An aspartate sits among methionines, a leucine and other greasy side chains on the helical surface of phage tail protein E from Pseudoroseomonas cervicalis, the target of a 65-residue minibinder. Every structure and binding effect described here is computed, and none is measured.

The target reads: MTEHMDDTLTITLPQPVAANGAEYSELTLREPTIGDMIEMMKAKTDLEQTQKLISLCSGLPIPAVSKLPIRVVTQAADFFARFIPPSPPTGAK

The starting binder reads: SEEELRRARREHERKMRELERRLRRVREGAGGEDPDVVETKIHQIEISMNMSEIKYRNEVYMLLN

Predicted complex (target, then binder):
């Protein structure tokens, strides 16, 4: 569980990724909005949707997101899922 | 409506069971597989599970509001 700063997640990249003349050493994700969810749904596969959501929530262009290690993509997906949670095992549902 | 919520939950549960079966097969699959390939397959399935959860919760939110 992250600290009081739950609205964002910063992931330090094991190697910088580069796109469009810019280089990125970390990935900072904000909370997705309903609009982000709508844009994400335009992509067809779960991986493409995850990449789109990362791009929308971080500001990284898609070419840079496409270069992220898959384990970083998994961390991002976990953050997004955790942020809009079902309750943890307490069984509110 | 409540029927739409029940349908969404059933479809979500079906998808999650399918992904869990796939994950189990990858973990139990032929022991000769390259560990890096197995790890990649596991990550792909985990991403799908998380995305399915996100989409389900968004659908429930939209149906309740």

The binder lays its second helix along the site, with Ile47, Met51 and Ile54 against largely nonpolar surface, while its Lys15, Ser48 and Lys55 gather around that aspartate, target Asp46. Each candidate carries one or more swaps in the binder and is compared with the parent, the best design so far.

Does the binder hold on any differently with serine 52 to threonine, isoleucine 54 to glutamate and arginine 57 to lysine? In the parent, Ser52 grazes target Asp46, Ile54 rests on target Met37, Phe80 and Ala81, and Arg57 hydrogen-bonds to the target backbone at Ala81 and Ile84. Yes, its predicted hold is far weaker, and no reliable bound arrangement emerges. Burying a charge in a greasy patch is a plausible cause, though the swaps cannot be separated.

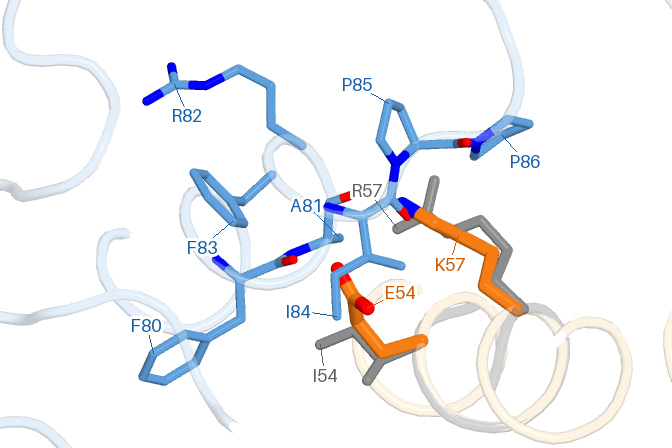
Isoleucine 54 to glutamate and arginine 57 to lysine are overlaid on the parent's pose, old side chains gray and new ones orange, with target Phe80 through Pro86 in blue. In every panel, a dashed line is a polar contact in that particular model; the text counts only contacts that most of the models share.

Could asparagine 58 to phenylalanine weaken the interaction? Asn58 touches only target Met37. Weakening is unlikely: the swap is predicted to strengthen binding, and this candidate becomes the parent. The ring reaches target Ile34, Met37, Ile38 and Met41, probably covering a hydrophobic patch that the small polar amide leaves exposed.

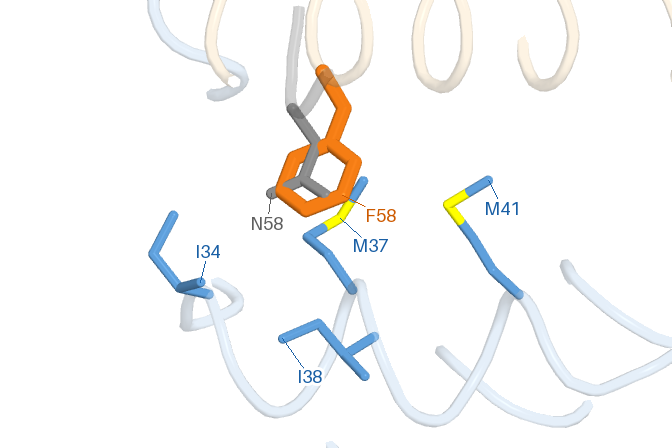
Asparagine 58 to phenylalanine is shown with target Ile34, Met37, Ile38 and Met41.

Which binds more tightly, the parent or a candidate with tyrosine 61 to tryptophan? Tyr61 leans on target Ile34. Neither does, as they look equivalent in the prediction, so the parent stays. Tryptophan meets the same isoleucine, and its larger ring finds no new partner here.

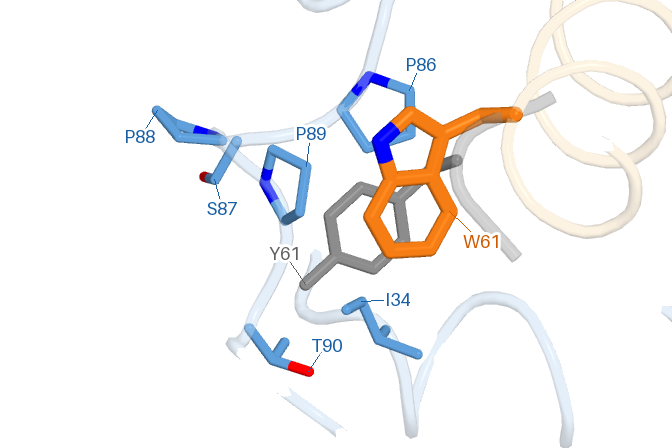
Tyrosine 61 to tryptophan appears with target Ile34 and Pro86 through Thr90.

Does histidine 43 to tyrosine compromise recognition? His43 lies against target Ile70, Arg71 and Thr74, hydrogen-bonding to the threonine. Yes, predicted recognition suffers. Tyrosine keeps those neighbors but loses the hydrogen bond, perhaps because its hydroxyl sits too far out. The bond from binder Ser48 to target Asp46 also disappears.

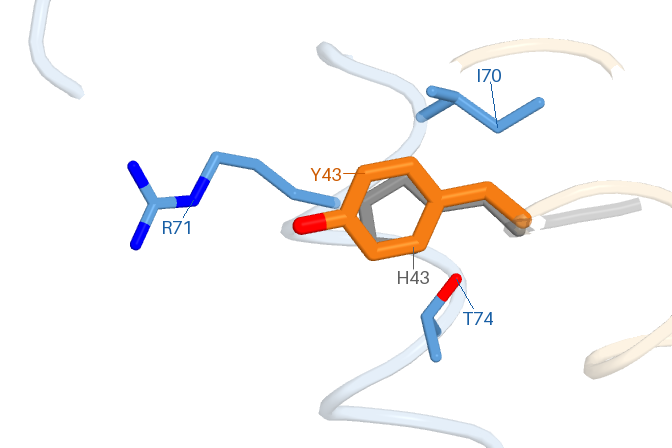
Histidine 43 to tyrosine is drawn beside target Ile70, Arg71 and Thr74.

Is valine 60 to asparagine likely to gain or lose affinity? Val60 only brushes target Ser87. The candidate is predicted to lose a great deal. Asparagine makes no lasting target contact, and binder Lys15 loses its salt bridge to target Asp46. These contacts hardly explain so large a drop, though asparagine's poor fit to helices may contribute.

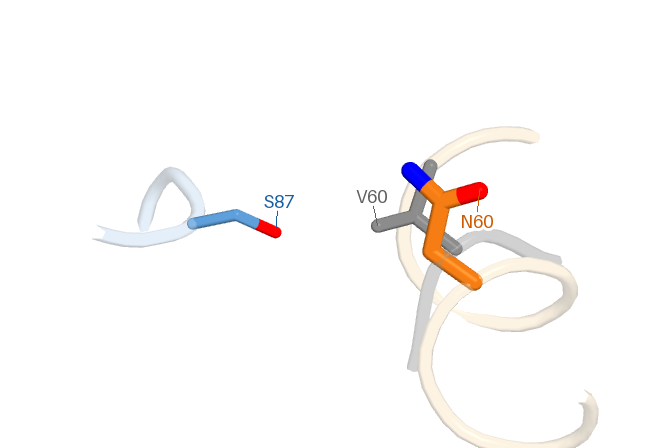
Valine 60 to asparagine is shown near target Ser87.

Does the grip change with asparagine 50 to arginine, isoleucine 54 to phenylalanine and valine 60 to leucine? On the target, Asn50 touches Ala77 and Ala81, Ile54 meets Met37, Phe80, Ala81 and Ile84, and Val60 skims Ser87. Not really: modelled binding is much as before, and the parent stays. Arg50 adds a salt bridge to target Asp78 and Phe54 reaches target Pro32 and Phe83, but Leu60 has no steady partner and binder Met51 leaves target Asp46 and Gln49. Gains and losses may cancel.

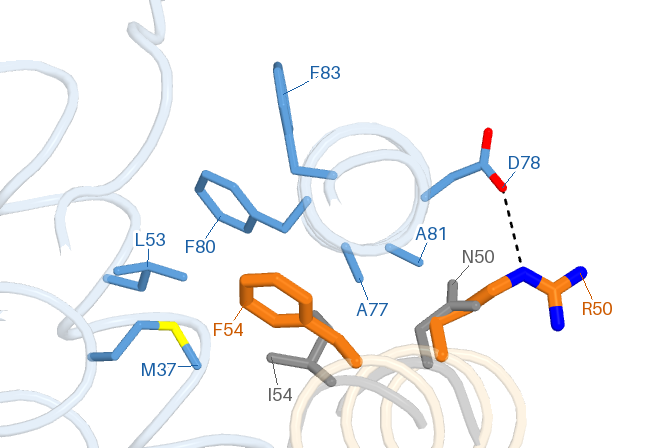
Isoleucine 54 to phenylalanine and asparagine 50 to arginine appear with target Met37, Ala77, Asp78, Phe80 and Phe83.

Could glutamate 39 to leucine, isoleucine 47 to methionine and leucine 64 to methionine weaken the interaction? Glu39 pairs with target Arg71, Ile47 nestles among target Leu47, Thr50, Ile70, Val73 and Thr74, and Leu64 just reaches target Pro88. Yes, binding is expected to be much weaker. The salt bridge goes, Met47 loses target Ile70 and Val73, and binder His43 lets go of target Thr74, although Met64 settles on Pro88. A poorer fit at position 47 may unseat the helix, but no swap is tested alone.

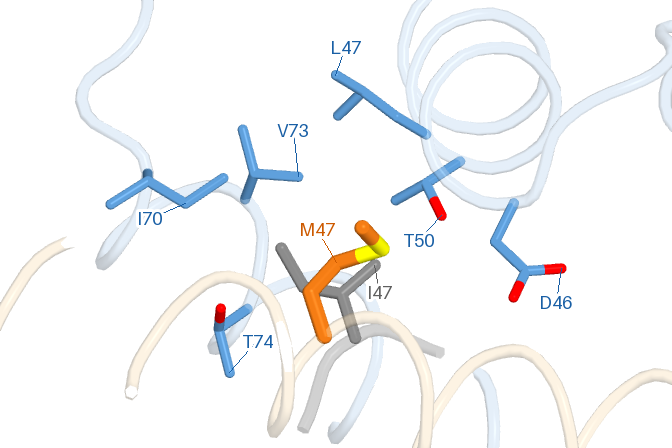
Isoleucine 47 to methionine is drawn among target Asp46, Leu47, Thr50, Ile70, Val73 and Thr74.

Between the parent and a candidate with lysine 15 to arginine, which binds more tightly? Lys15, on the first helix, forms a salt bridge with target Asp46. Neither has a computed edge, so lysine stays. Arginine makes the same bridge, suggesting that either positive charge serves, while binder Glu39 parts from target Arg71 at no evident cost.

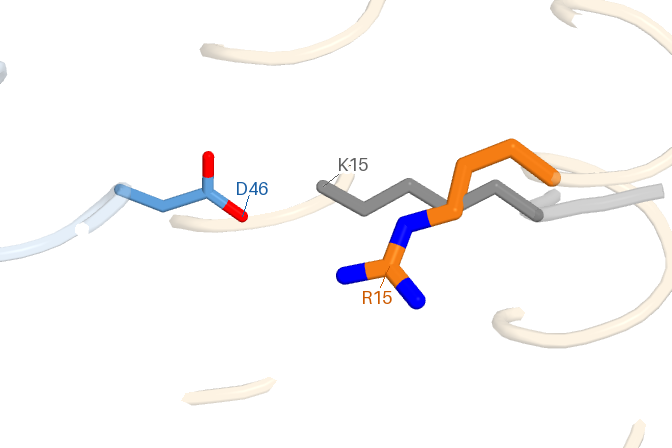
Lysine 15 to arginine is shown with target Asp46.

Does lysine 55 to asparagine compromise recognition? Lys55 forms a salt bridge with target Asp46 and lies along target Gln49, hydrogen-bonding to it. Yes, recognition is predicted to decline. Asparagine keeps only the hydrogen bond, which suggests that lysine's charge and reach matter.

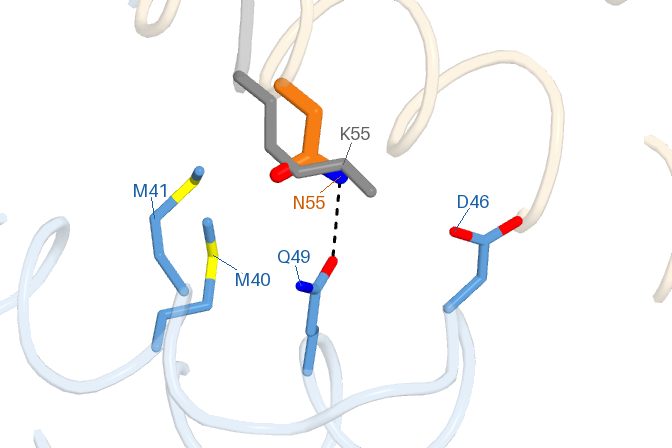
Lysine 55 to asparagine appears with target Met40, Met41, Asp46 and Gln49.

Should affinity rise or fall with glutamate 39 to aspartate, lysine 55 to glutamate and phenylalanine 58 to alanine? Glu39 pairs with target Arg71, Lys55 engages target Asp46 and Gln49, and Phe58 covers the patch around target Met37. Predicted affinity falls steeply, and the binder cannot be placed with confidence. Removing the ring while setting an acid near Asp46 probably does combined harm, though each swap's share is unknown.

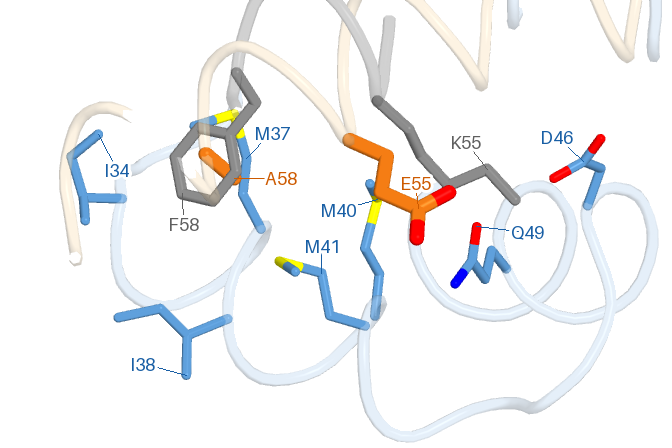
Lysine 55 to glutamate and phenylalanine 58 to alanine are shown with target Ile34, Met37, Ile38, Met41, Asp46 and Gln49.

With lysine 55 to glutamate alone, does the binder hold on any differently? The lysine's target partners are again Asp46 and Gln49. Yes, its modelled hold loosens. Glutamate still hydrogen-bonds to Gln49 but brings a like charge close to Asp46. As with asparagine, the missing salt bridge is the likely cost.

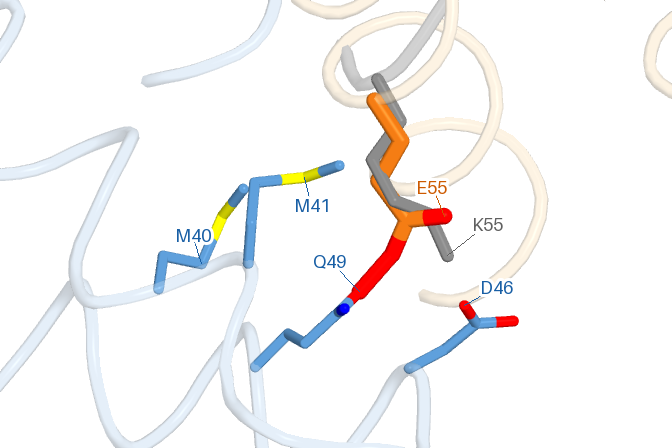
Lysine 55 to glutamate is drawn beside target Met40, Met41, Asp46 and Gln49.

Could asparagine 50 to isoleucine weaken the interaction? Asn50 sits over target Ala77 and Ala81. That is unlikely: computed binding strengthens, and this candidate becomes the parent. Isoleucine touches only Ala77, so added contacts do not explain the gain. A nonpolar side chain may suit the alanine surface better, or may steady the binder's helix.

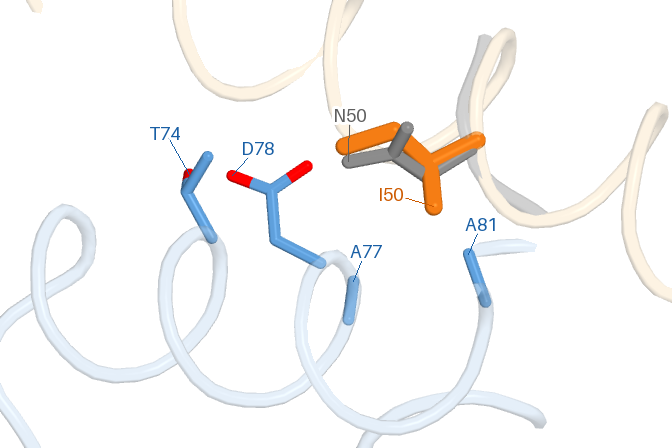
Asparagine 50 to isoleucine appears with target Thr74, Ala77, Asp78 and Ala81.

Which is the tighter binder, this new parent or its version with lysine 15 to arginine? Lys15 still pairs with target Asp46. The two are predicted to be about equal, and lysine is kept. Arginine again preserves the salt bridge and seems to add nothing.

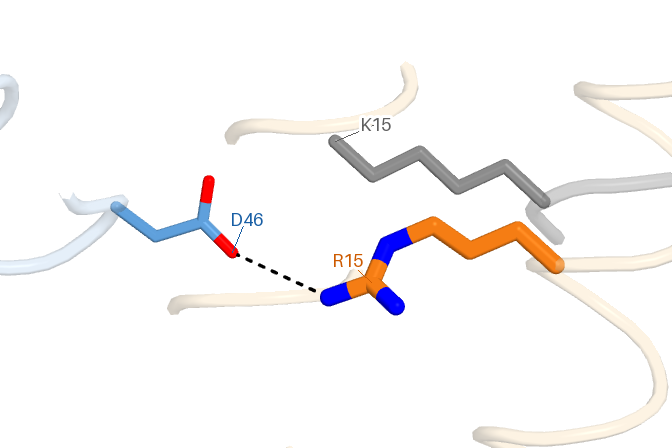
Lysine 15 to arginine is drawn next to target Asp46.

Does isoleucine 54 to valine compromise recognition? Ile54 rests against target Met37, Phe80 and Ala81. No, modelled recognition is essentially unaffected, and the parent stays. Valine touches target Ala81 and Ile84, while binder Met51 trades target Met40, Asp46 and Gln49 for Ala77. This stretch seems to tolerate some rearrangement of nonpolar side chains.

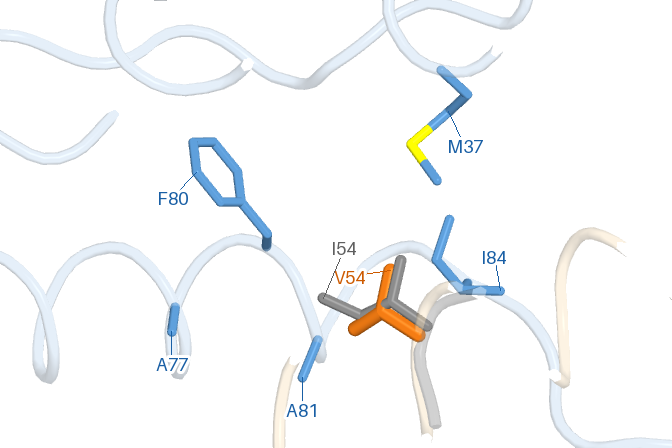
Isoleucine 54 to valine is shown with target Met37, Ala77, Phe80, Ala81 and Ile84.

Is isoleucine 47 to tyrosine likely to gain or lose affinity? Ile47 fits among target Thr50, Ile70, Val73 and Thr74. A large loss is predicted, with no trustworthy bound structure to inspect. The hollow probably cannot take a bulky ring with a polar tip, and a preference for compact, branched shapes would also fit the earlier methionine candidate.

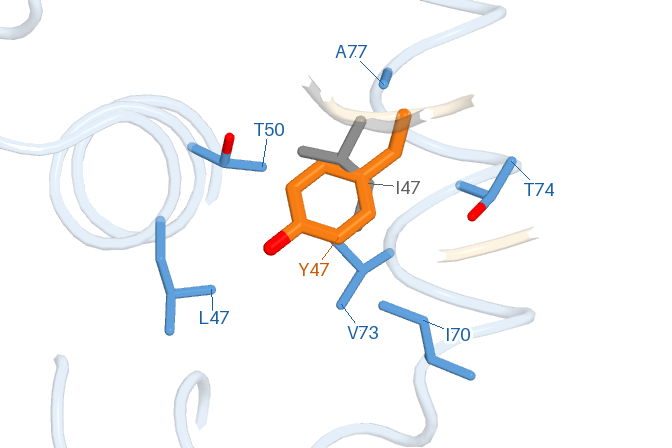
Isoleucine 47 to tyrosine appears among target Leu47, Thr50, Ile70, Val73, Thr74 and Ala77.

Does the hold change with glutamate 2 to arginine, valine 60 to alanine and tyrosine 61 to tryptophan? Glu2 has no regular target partner, Val60 touches target Ser87, and Tyr61 leans on target Ile34. Yes, the binder is predicted to hold on better, and all three swaps pass into the parent. Arg2 also lacks a steady partner, Ala60 meets target Pro88, and Trp61 spans target Ile34 and Pro85. A closer fit to this proline-rich loop may help, but no single swap can be credited, and tryptophan alone made little difference earlier.

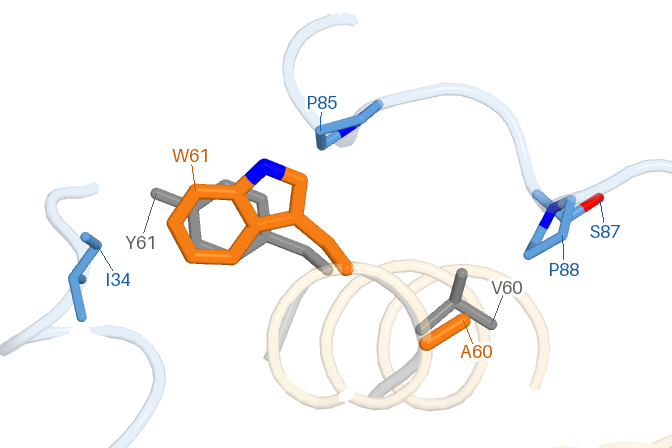
Tyrosine 61 to tryptophan and valine 60 to alanine are drawn with target Ile34, Pro85, Ser87 and Pro88.

Could isoleucine 50 to arginine weaken the interaction? Ile50 lies on target Ala77. Yes, weaker binding is predicted, so isoleucine stays. Arginine keeps that contact and gains a salt bridge to target Asp78, while binder Trp61 slips off target Pro85. The new charge pair may not repay the loss of a nonpolar side chain and a loop contact.

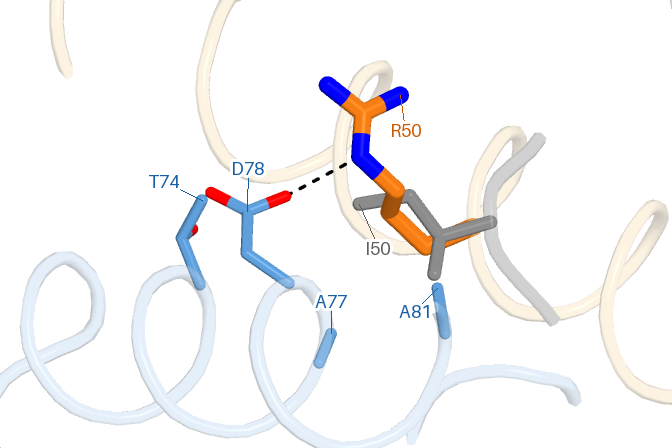
Isoleucine 50 to arginine is shown beside target Thr74, Ala77, Asp78 and Ala81.

The best design overall carries glutamate 2 to arginine, asparagine 50 to isoleucine, asparagine 58 to phenylalanine, valine 60 to alanine and tyrosine 61 to tryptophan. It is predicted to bind far better than the starting binder, with a confidently modelled interface.

Its sequence reads: SREELRRARREHERKMRELERRLRRVREGAGGEDPDVVETKIHQIEISMIMSEIKYRFEAWMLLN

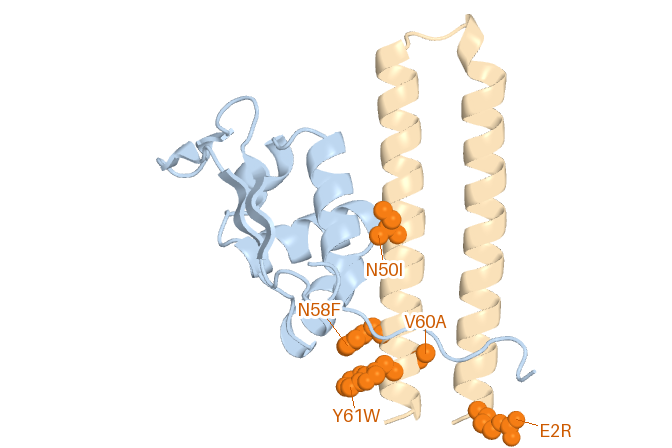
The whole final complex shows the target in pale blue, the binder in pale orange and the side chains that differ from the start as orange spheres.

What, then, does this target want from a binder? The predictions favor a nonpolar stripe along the binder's second helix: a compact isoleucine at 47 against target Ile70 and Val73, isoleucine at 50 over target Ala77, and phenylalanine at 58 across target Ile34, Met37, Ile38 and Met41. Binder Met51 and a hydrophobic residue at 54, where size seems flexible, fill the middle. Alanine at 60 and tryptophan at 61 meet the target's loop, but are favored only as a group with Arg2.

Around that stripe, the predictions favor keeping binder His43 for its hydrogen bond to target Thr74, and positive charge facing target Asp46, with lysine at 55 and either lysine or arginine at 15. They argue against tyrosine at 43 or 47, asparagine at 60, an acid or short amide at 55, and probably an acid at 54. They also discourage giving up the isoleucine at 50 for a salt bridge.